# A nanobody against a helical face of an ENTH domain

A surface made of helices and rich in polar groups is hard to recognize, because a binder must replace the hydrogen bonds it takes from water while covering the scattered nonpolar patches. Here the target was an ENTH domain-containing protein from Pentapetalae, and the binder was a nanobody. All structures and binding effects described were computed, and none was measured.

Target sequence: MAEIAQATKKFSECSIAMNVLWTRLKEIDKNWRYVYKALVVLEYLVAHGSERAVDDIVEHTYHISSLTKFEYVEPNGKDVGINVRKKAEHIVSLLNDKDRIQEVRDKASANRENQDLHP

Starting nanobody: QVQLQESGGGLVQAGGSLRLSCAASGSISRILVSGWYRQAPGKQRELVAAINGLDATHYANSVKGRFTISRDNAANTVYLQMNSLKPEDTAVYYCNVLLRARGEPLSSYWGQGTQVTVSS

Here is the predicted structure of the unmutated complex.
Amino acid sequence: MAEIAQATKKFSECSIAMNVLWTRLKEIDKNWRYVYKALVVLEYLVAHGSERAVDDIVEHTYHISSLTKFEYVEPNGKDVGINVRKKAEHIVSLLNDKDRIQEVRDKASANRENQDLHP
Amino acid sequence: QVQLQESGGGLVQAGGSLRLSCAASGSISRILVSGWYRQAPGKQRELVAAINGLDATHYANSVKGRFTISRDNAANTVYLQMNSLKPEDTAVYYCNVLLRARGEPLSSYWGQGTQVTVSS
């Protein structure tokens, strides 16, 4: 997570990292976990990534929005596609709210500075 | 409940312009993503342009610099300004909107399509 966020701070590394994530969102069916994990990384980058990475994510809201209709039911009848749909819905809602984006970024920045070590 | 009404299509000569509108009606609390797609005969539907609630935009490479997507939140309407039209732009154009109707889960809606024909 943190290594990916740091990589987005360099132009060439940001393009490579983001392209990998957008490509993983194209997975379907039994590979739903790749899609879900890519969404988790994208959500993490909204809080911890460079401004360039955040801009790219916001500009690609349409990719994430397409996943709100993601369908996959395991052979046992369990609807695991809901995990992708719910995560996608959350991220799209976040990406449409400038104050929430700034809030998650401010919180992430404050946590890095404070180093809460009180077990 | 939620209905999309597309308008603004038609026949235009190459180099001309058209402006498409897609108005959403119903008890809408929030539109999150709007887009225009097109489908030419014998081809798959492709994304043309998209815009989110923060006015961040994305365009297909084939239309960059010629088309502009915009929205009017008060009217629940998304627009596509199409300039410098080419015969290759001939297609049925569909709007797609991801929105929340009041009291309902987030849902995606498609318009019925509007024909754009660009003559040489």
């Amino acid at each position: 997570m943190a290594e990916i966020a740091q990589a987005t701070k360099k132009f060439s590394e940001c393009s490579i990292a983001m392209n990998v994530l957008w490509t993983r969102l194209k997975e379907i069916d039994k590979n739903w976990r790749y899609v879900y994990k890519a969404l988790v990384v994208l959500e993490y980058l909204v809080a911890h990534g460079s401004e360039r990475a955040v801009d790219d994510i916001v500009e690609h809201t349409y990719h994430i929005s397409s996943l709100t209709k993601f369908e996959y039911v395991e052979p046992n009848g369990k609807d695991v596609g809901i995990n992708v749909r719910k995560k996608a819905e959350h991220i799209v809602s976040l990406l449409n709210d400038k104050d929430r984006i700034q809030e998650v970024r401010d919180k992430a920045s404050a946590n890095r500075e404070n180093q809460d070590l009180h077990p | 409940q939620v209905q999309l009404q597309e308008s603004g299509g038609g026949l235009v000569q190459a180099g001309g312009s058209l402006r498409l509108s897609c108005a959403a009606s119903g008890s809408i609390s929030r539109i999150l993503v709007s887009g225009w797609y097109r489908q030419a005969p014998g081809k798959q539907r492709e994304l043309v342009a998209a815009i989110n609630g923060l006015d961040a935009t994305h365009y297909a490479n084939s239309v960059k610099g010629r088309f502009t997507i915009s929205r009017d939140n008060a009217a629940n309407t998304v627009y596509l300004q199409m300039n410098s039209l080419k015969p290759e732009d001939t297609a049925v154009y569909y709007c797609n909107v991801l929105l929340r109707a009041r009291g309902e889960p987030l849902s995606s809606y498609w318009g019925q399509g509007t024909q754009v024909t660009v003559s040489s």

Residues are numbered sequentially along each chain, not by an antibody scheme. Each design was compared with its parent, the best sequence up to that point.

## 1. N52S/A56N/L106F

The calculation disfavored N52S/A56N/L106F. In the parent's CDR2, N52 hydrogen-bonded to target T61 and the V58 backbone, and A56 lay against target V58 and E59. L106 in CDR3 touched target E89. Serine may have been too short to replace asparagine, but no reliable pose emerged to test this.

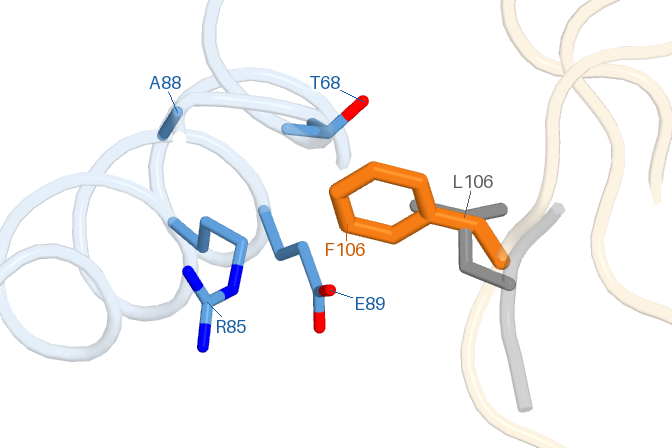
L106F on the parent's pose near target T68, R85, A88 and E89, with the old side chain gray, the new one orange and target residues blue. These views use one predicted model apiece and draw its polar contacts as dashes; some don't hold up in repeat predictions, and the text doesn't count them.

## 2. L32N/L54W/T57F/L106I

L32N/L54W/T57F/L106I was strongly disfavored and could not be placed with confidence. L32 in CDR1 had covered target V92, S93 and N96, and L54 in CDR2 had rested on target L95 through K98. Making one leucine polar and the other bulky could have spoiled this patch, although the accompanying mutations prevented assigning blame.

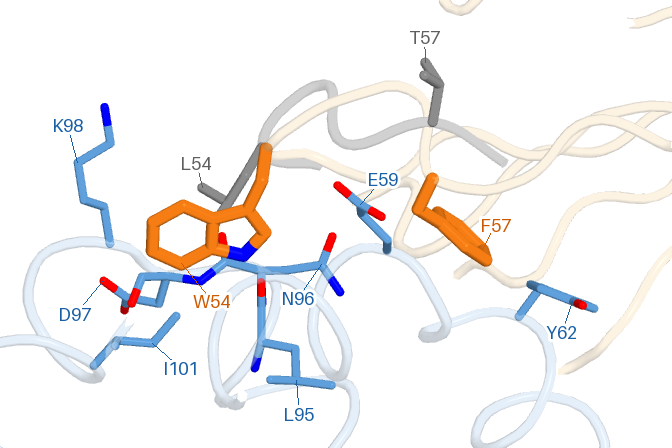
L54W and T57F on the parent's pose, with target E59, Y62 and L95 through K98.

## 3. N52Y

N52Y alone was heavily disfavored by the calculation. No dependable pose remained. A large ring probably could neither fit the asparagine's space nor reproduce its hydrogen bonds to target V58 and T61.

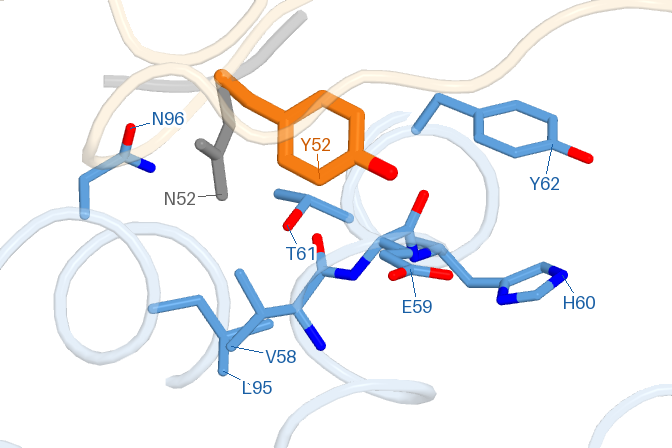
N52Y on the parent's pose, among target V58 through Y62, L95 and N96.

## 4. G53A/L98R/L106E

The calculation strongly disfavored G53A/L98R/L106E, leaving its pose uncertain. The G53 backbone had bonded to target N96, and L98 in CDR3 had touched target S65. Crowding at either position was plausible, as was repulsion between the new E106 and target E89.

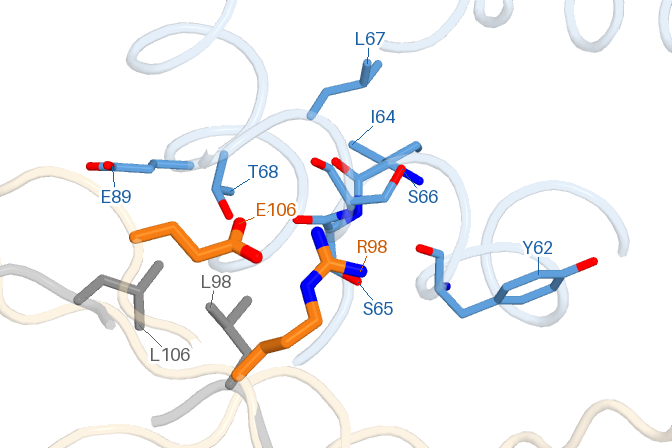
L98R and L106E on the parent's pose, near target S65, T68 and E89.

## 5. L32F/G53S/A56G

L32F/G53S/A56G was also disfavored by a wide margin, with no trustworthy pose. It enlarged two residues that met target N96 and removed the methyl group facing target V58 and E59. A snug fit around N96 may have left little room for growth.

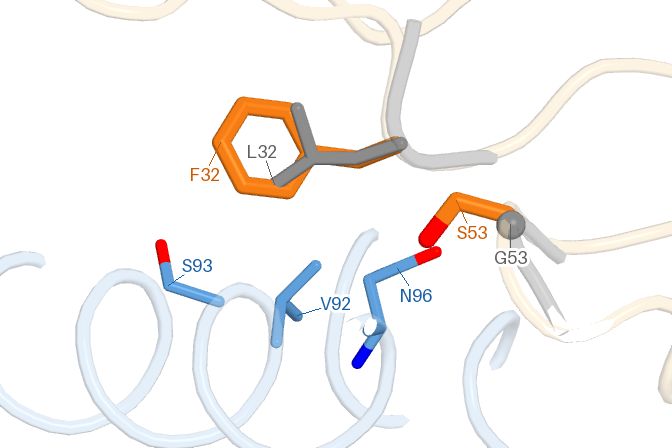
L32F and G53S on the parent's pose, beside target V92, S93 and N96.

## 6. T57N

T57N was disfavored, and its pose was uncertain. T57 in CDR2 had only grazed target E59, so the contacts did not explain the loss.

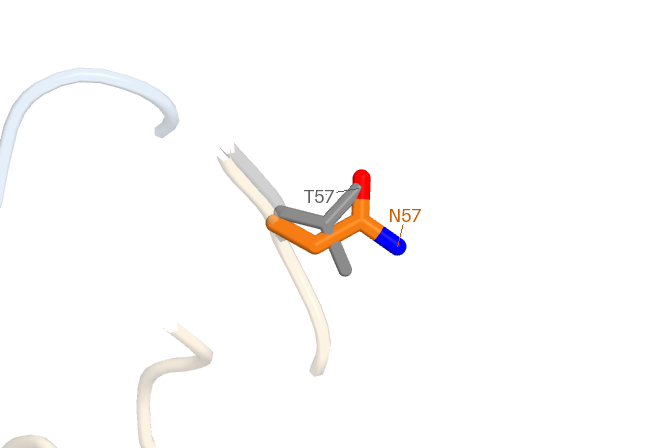
T57N on the parent's pose, with no target residue close enough to be drawn.

## 7. R30E/A56R/L106I

R30E/A56R/L106I was favored by the calculation and became the parent. In CDR1, R30's hydrogen bond to the target N96 backbone gave way to a salt bridge between E30 and target R100. R56 kept alanine's packing and added salt bridges to target D55 and E59, while I106 still touched target E89. The backbone bond to target N96 moved from L32 to I31. Complementary charges offered a likely explanation, though no mutation could be credited alone.

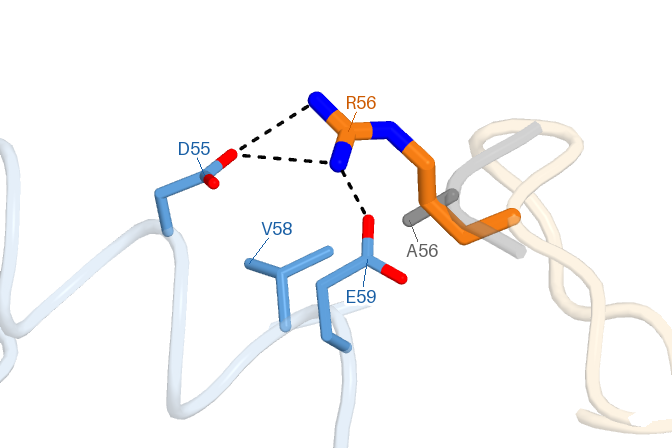
A56R with target D55, V58 and E59.

## 8. H58W

The calculation strongly disfavored H58W. Like the histidine, this CDR2 tryptophan lay against target Y62, and it added a hydrogen bond there, but E30 lost its bridge to target R100. The larger ring may have disturbed the fit elsewhere, outweighing its local gain.

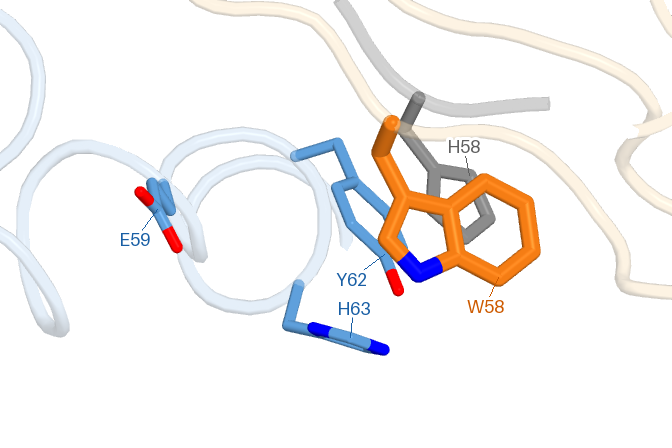
H58W with target E59, Y62 and H63.

## 9. E30R/L32F/G53S/I106L

E30R/L32F/G53S/I106L was sharply disfavored. The nanobody adopted a different pose, in which R30 and S53 bonded to target E59, F32 left target V92 and N96 for D55, V58 and E59, and L106 met target V58 and I101. These reasonable pairings apparently did not make up for the lost arrangement.

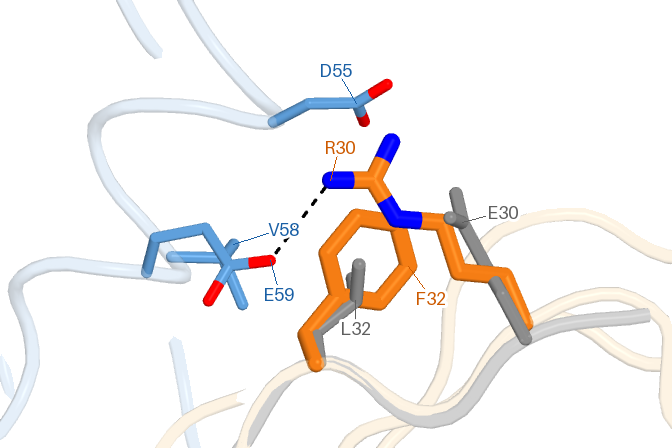
L32F and E30R near target D55, V58 and E59, with the parent laid onto the new pose.

## 10. E30Q

E30Q was disfavored by the calculation. Glutamine, similar in size but neutral, lost the bridge to target R100 and merely brushed target N96. L54 also lost touch with target D97. The negative charge therefore seemed useful in this parent.

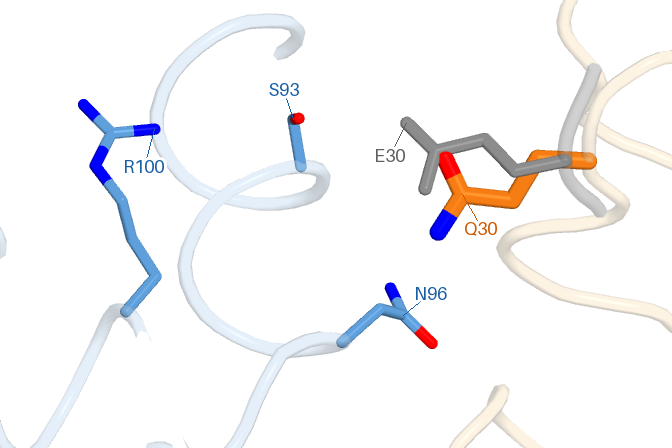
E30Q with target S93, N96 and R100.

## 11. L98S

The calculation favored L98S, which was carried forward. Leucine had by now rested on target T68, whereas serine hydrogen-bonded to target S65. V33 regained contact with target T61 and Y62, and A50 with Y62. A small polar group probably suited this hydroxyl-bearing surface and let its neighbors settle. The E30 salt bridge disappeared, so it was evidently not indispensable.

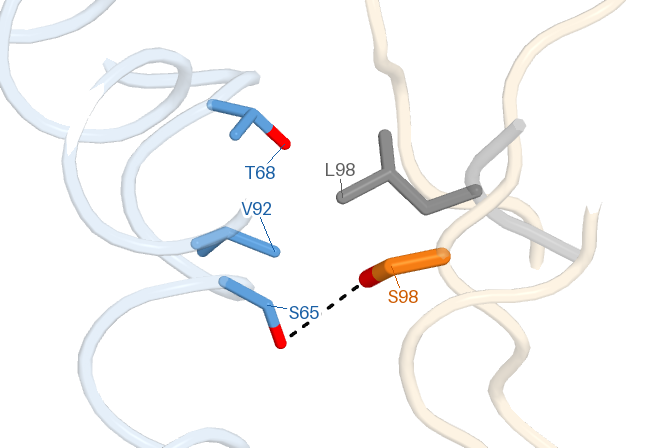
L98S with target S65, T68 and V92.

## 12. N52H/H58F/R100Y/S108Y

N52H/H58F/R100Y/S108Y was strongly disfavored and gave no credible pose. The binder's R100 and S108 in CDR3 had been peripheral, but N52 had bonded to target V58 and T61, and H58 to target E59 and Y62. Phenylalanine could not make such side-chain bonds, one possible cost among several.

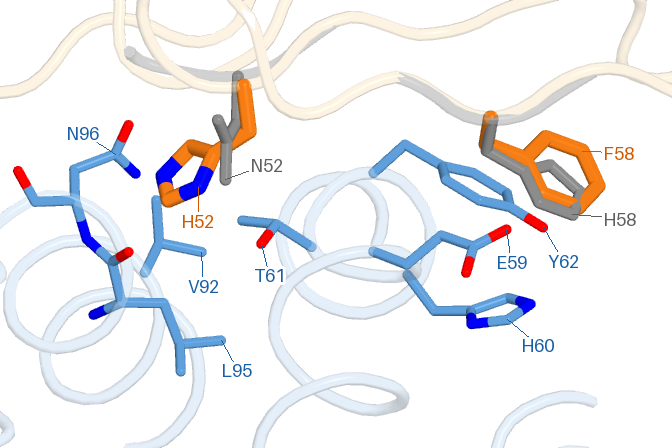
H58F and N52H on the parent's pose, near target E59 through Y62, L95 and N96.

## 13. L32R/L54F/S98M

The calculation heavily disfavored L32R/L54F/S98M. It put a charge where L32 had covered target V92, a ring where L54 had met target N96 and K98, and a nonpolar chain where S98 had bonded to target S65. With the pose unresolved, any of these could have been responsible.

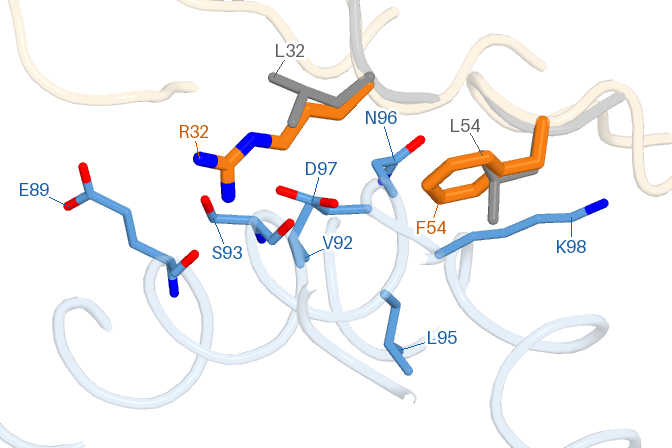
L32R and L54F on the parent's pose, near target V92, N96 and K98.

## 14. L54I/R56A/S98N/P105L

L54I/R56A/S98N/P105L was favored and became the parent. I54 preserved the packing on target N96 and K98. A56 gave up its salt bridges, and N98 only skimmed target S65 in place of serine's hydrogen bond. In CDR3, however, L105 packed on target E89, which proline had hardly reached. N52 gained a bond to the target L95 backbone, and the binder's R100 gained one to target S93. A better overall fit may have outweighed the lost polar contacts, but individual contributions were not separable.

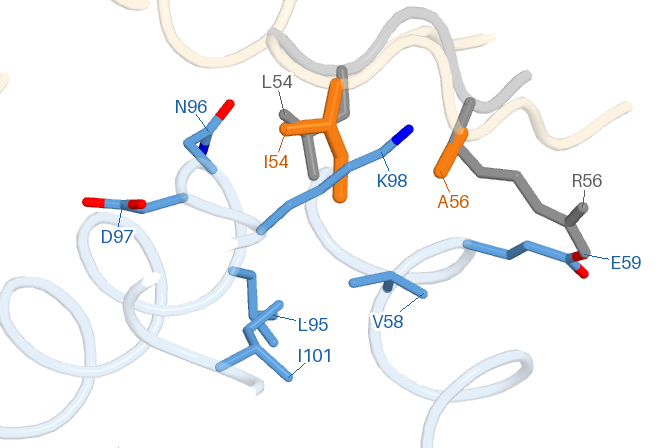
L54I and R56A with target V58, E59, N96 and K98.

## 15. N52Y

In this parent, N52Y was again strongly disfavored, with no reliable pose. Asparagine had linked two target helices through T61 and the backbones of V58 and L95, a role for which tyrosine was probably too large.

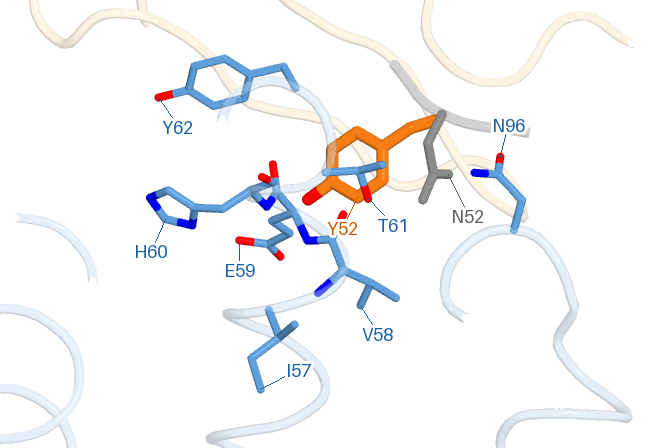
N52Y on the parent's pose, among target I57 through Y62 and N96.

## 16. T57R

The calculation was essentially indifferent to T57R, and the parent was retained. Arginine, like threonine, scarcely reached target E59 and formed no salt bridge with it.

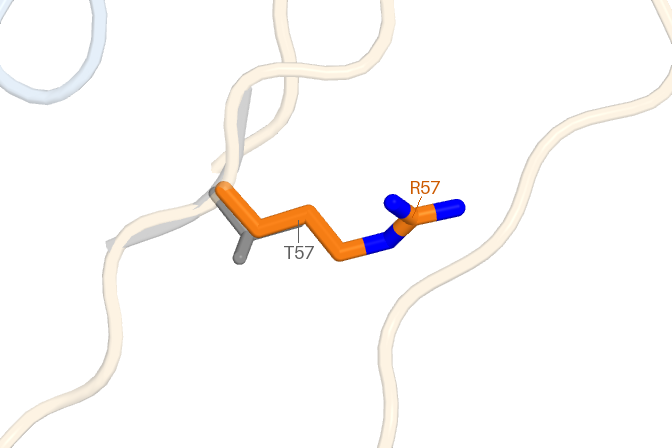
T57R, with no target residue close enough to be drawn.

## What the predictions favor

Design 14 was the best overall. It differed from the start by R30E/L54I/L98N/P105L/L106I and was strongly favored over it, with a confidently modelled interface.

Final nanobody: QVQLQESGGGLVQAGGSLRLSCAASGSISEILVSGWYRQAPGKQRELVAAINGIDATHYANSVKGRFTISRDNAANTVYLQMNSLKPEDTAVYYCNVNLRARGELISSYWGQGTQVTVSS

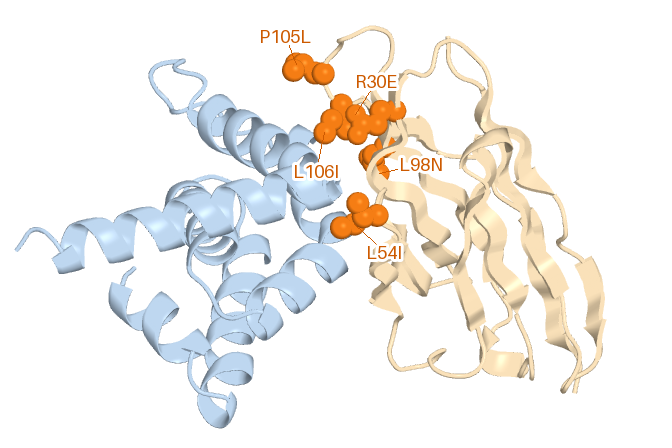
The final complex, with the target pale blue, the nanobody pale orange and the changed side chains as orange spheres.

The predictions favored a compact CDR2, with N52 bonding to target V58, T61 and L95, and G53 approaching target N96. Aliphatic residues at binder positions 32 and 54 flanked that asparagine, while V33, L47, A50 and H58 gathered around target Y62. In CDR3, L105 and I106 packed on target E89, and the binder's R100 paired with target E89 and S93.

Small polar residues were preferred at binder position 98, and glutamate over glutamine at 30, although its salt bridge did not persist. Position 56 accepted alanine or arginine. The clearest changes to avoid were tyrosine at 52 and tryptophan at 58, followed by asparagine at 57. Replacements of L32 or G53 were also disfavored, but were seen only alongside other mutations.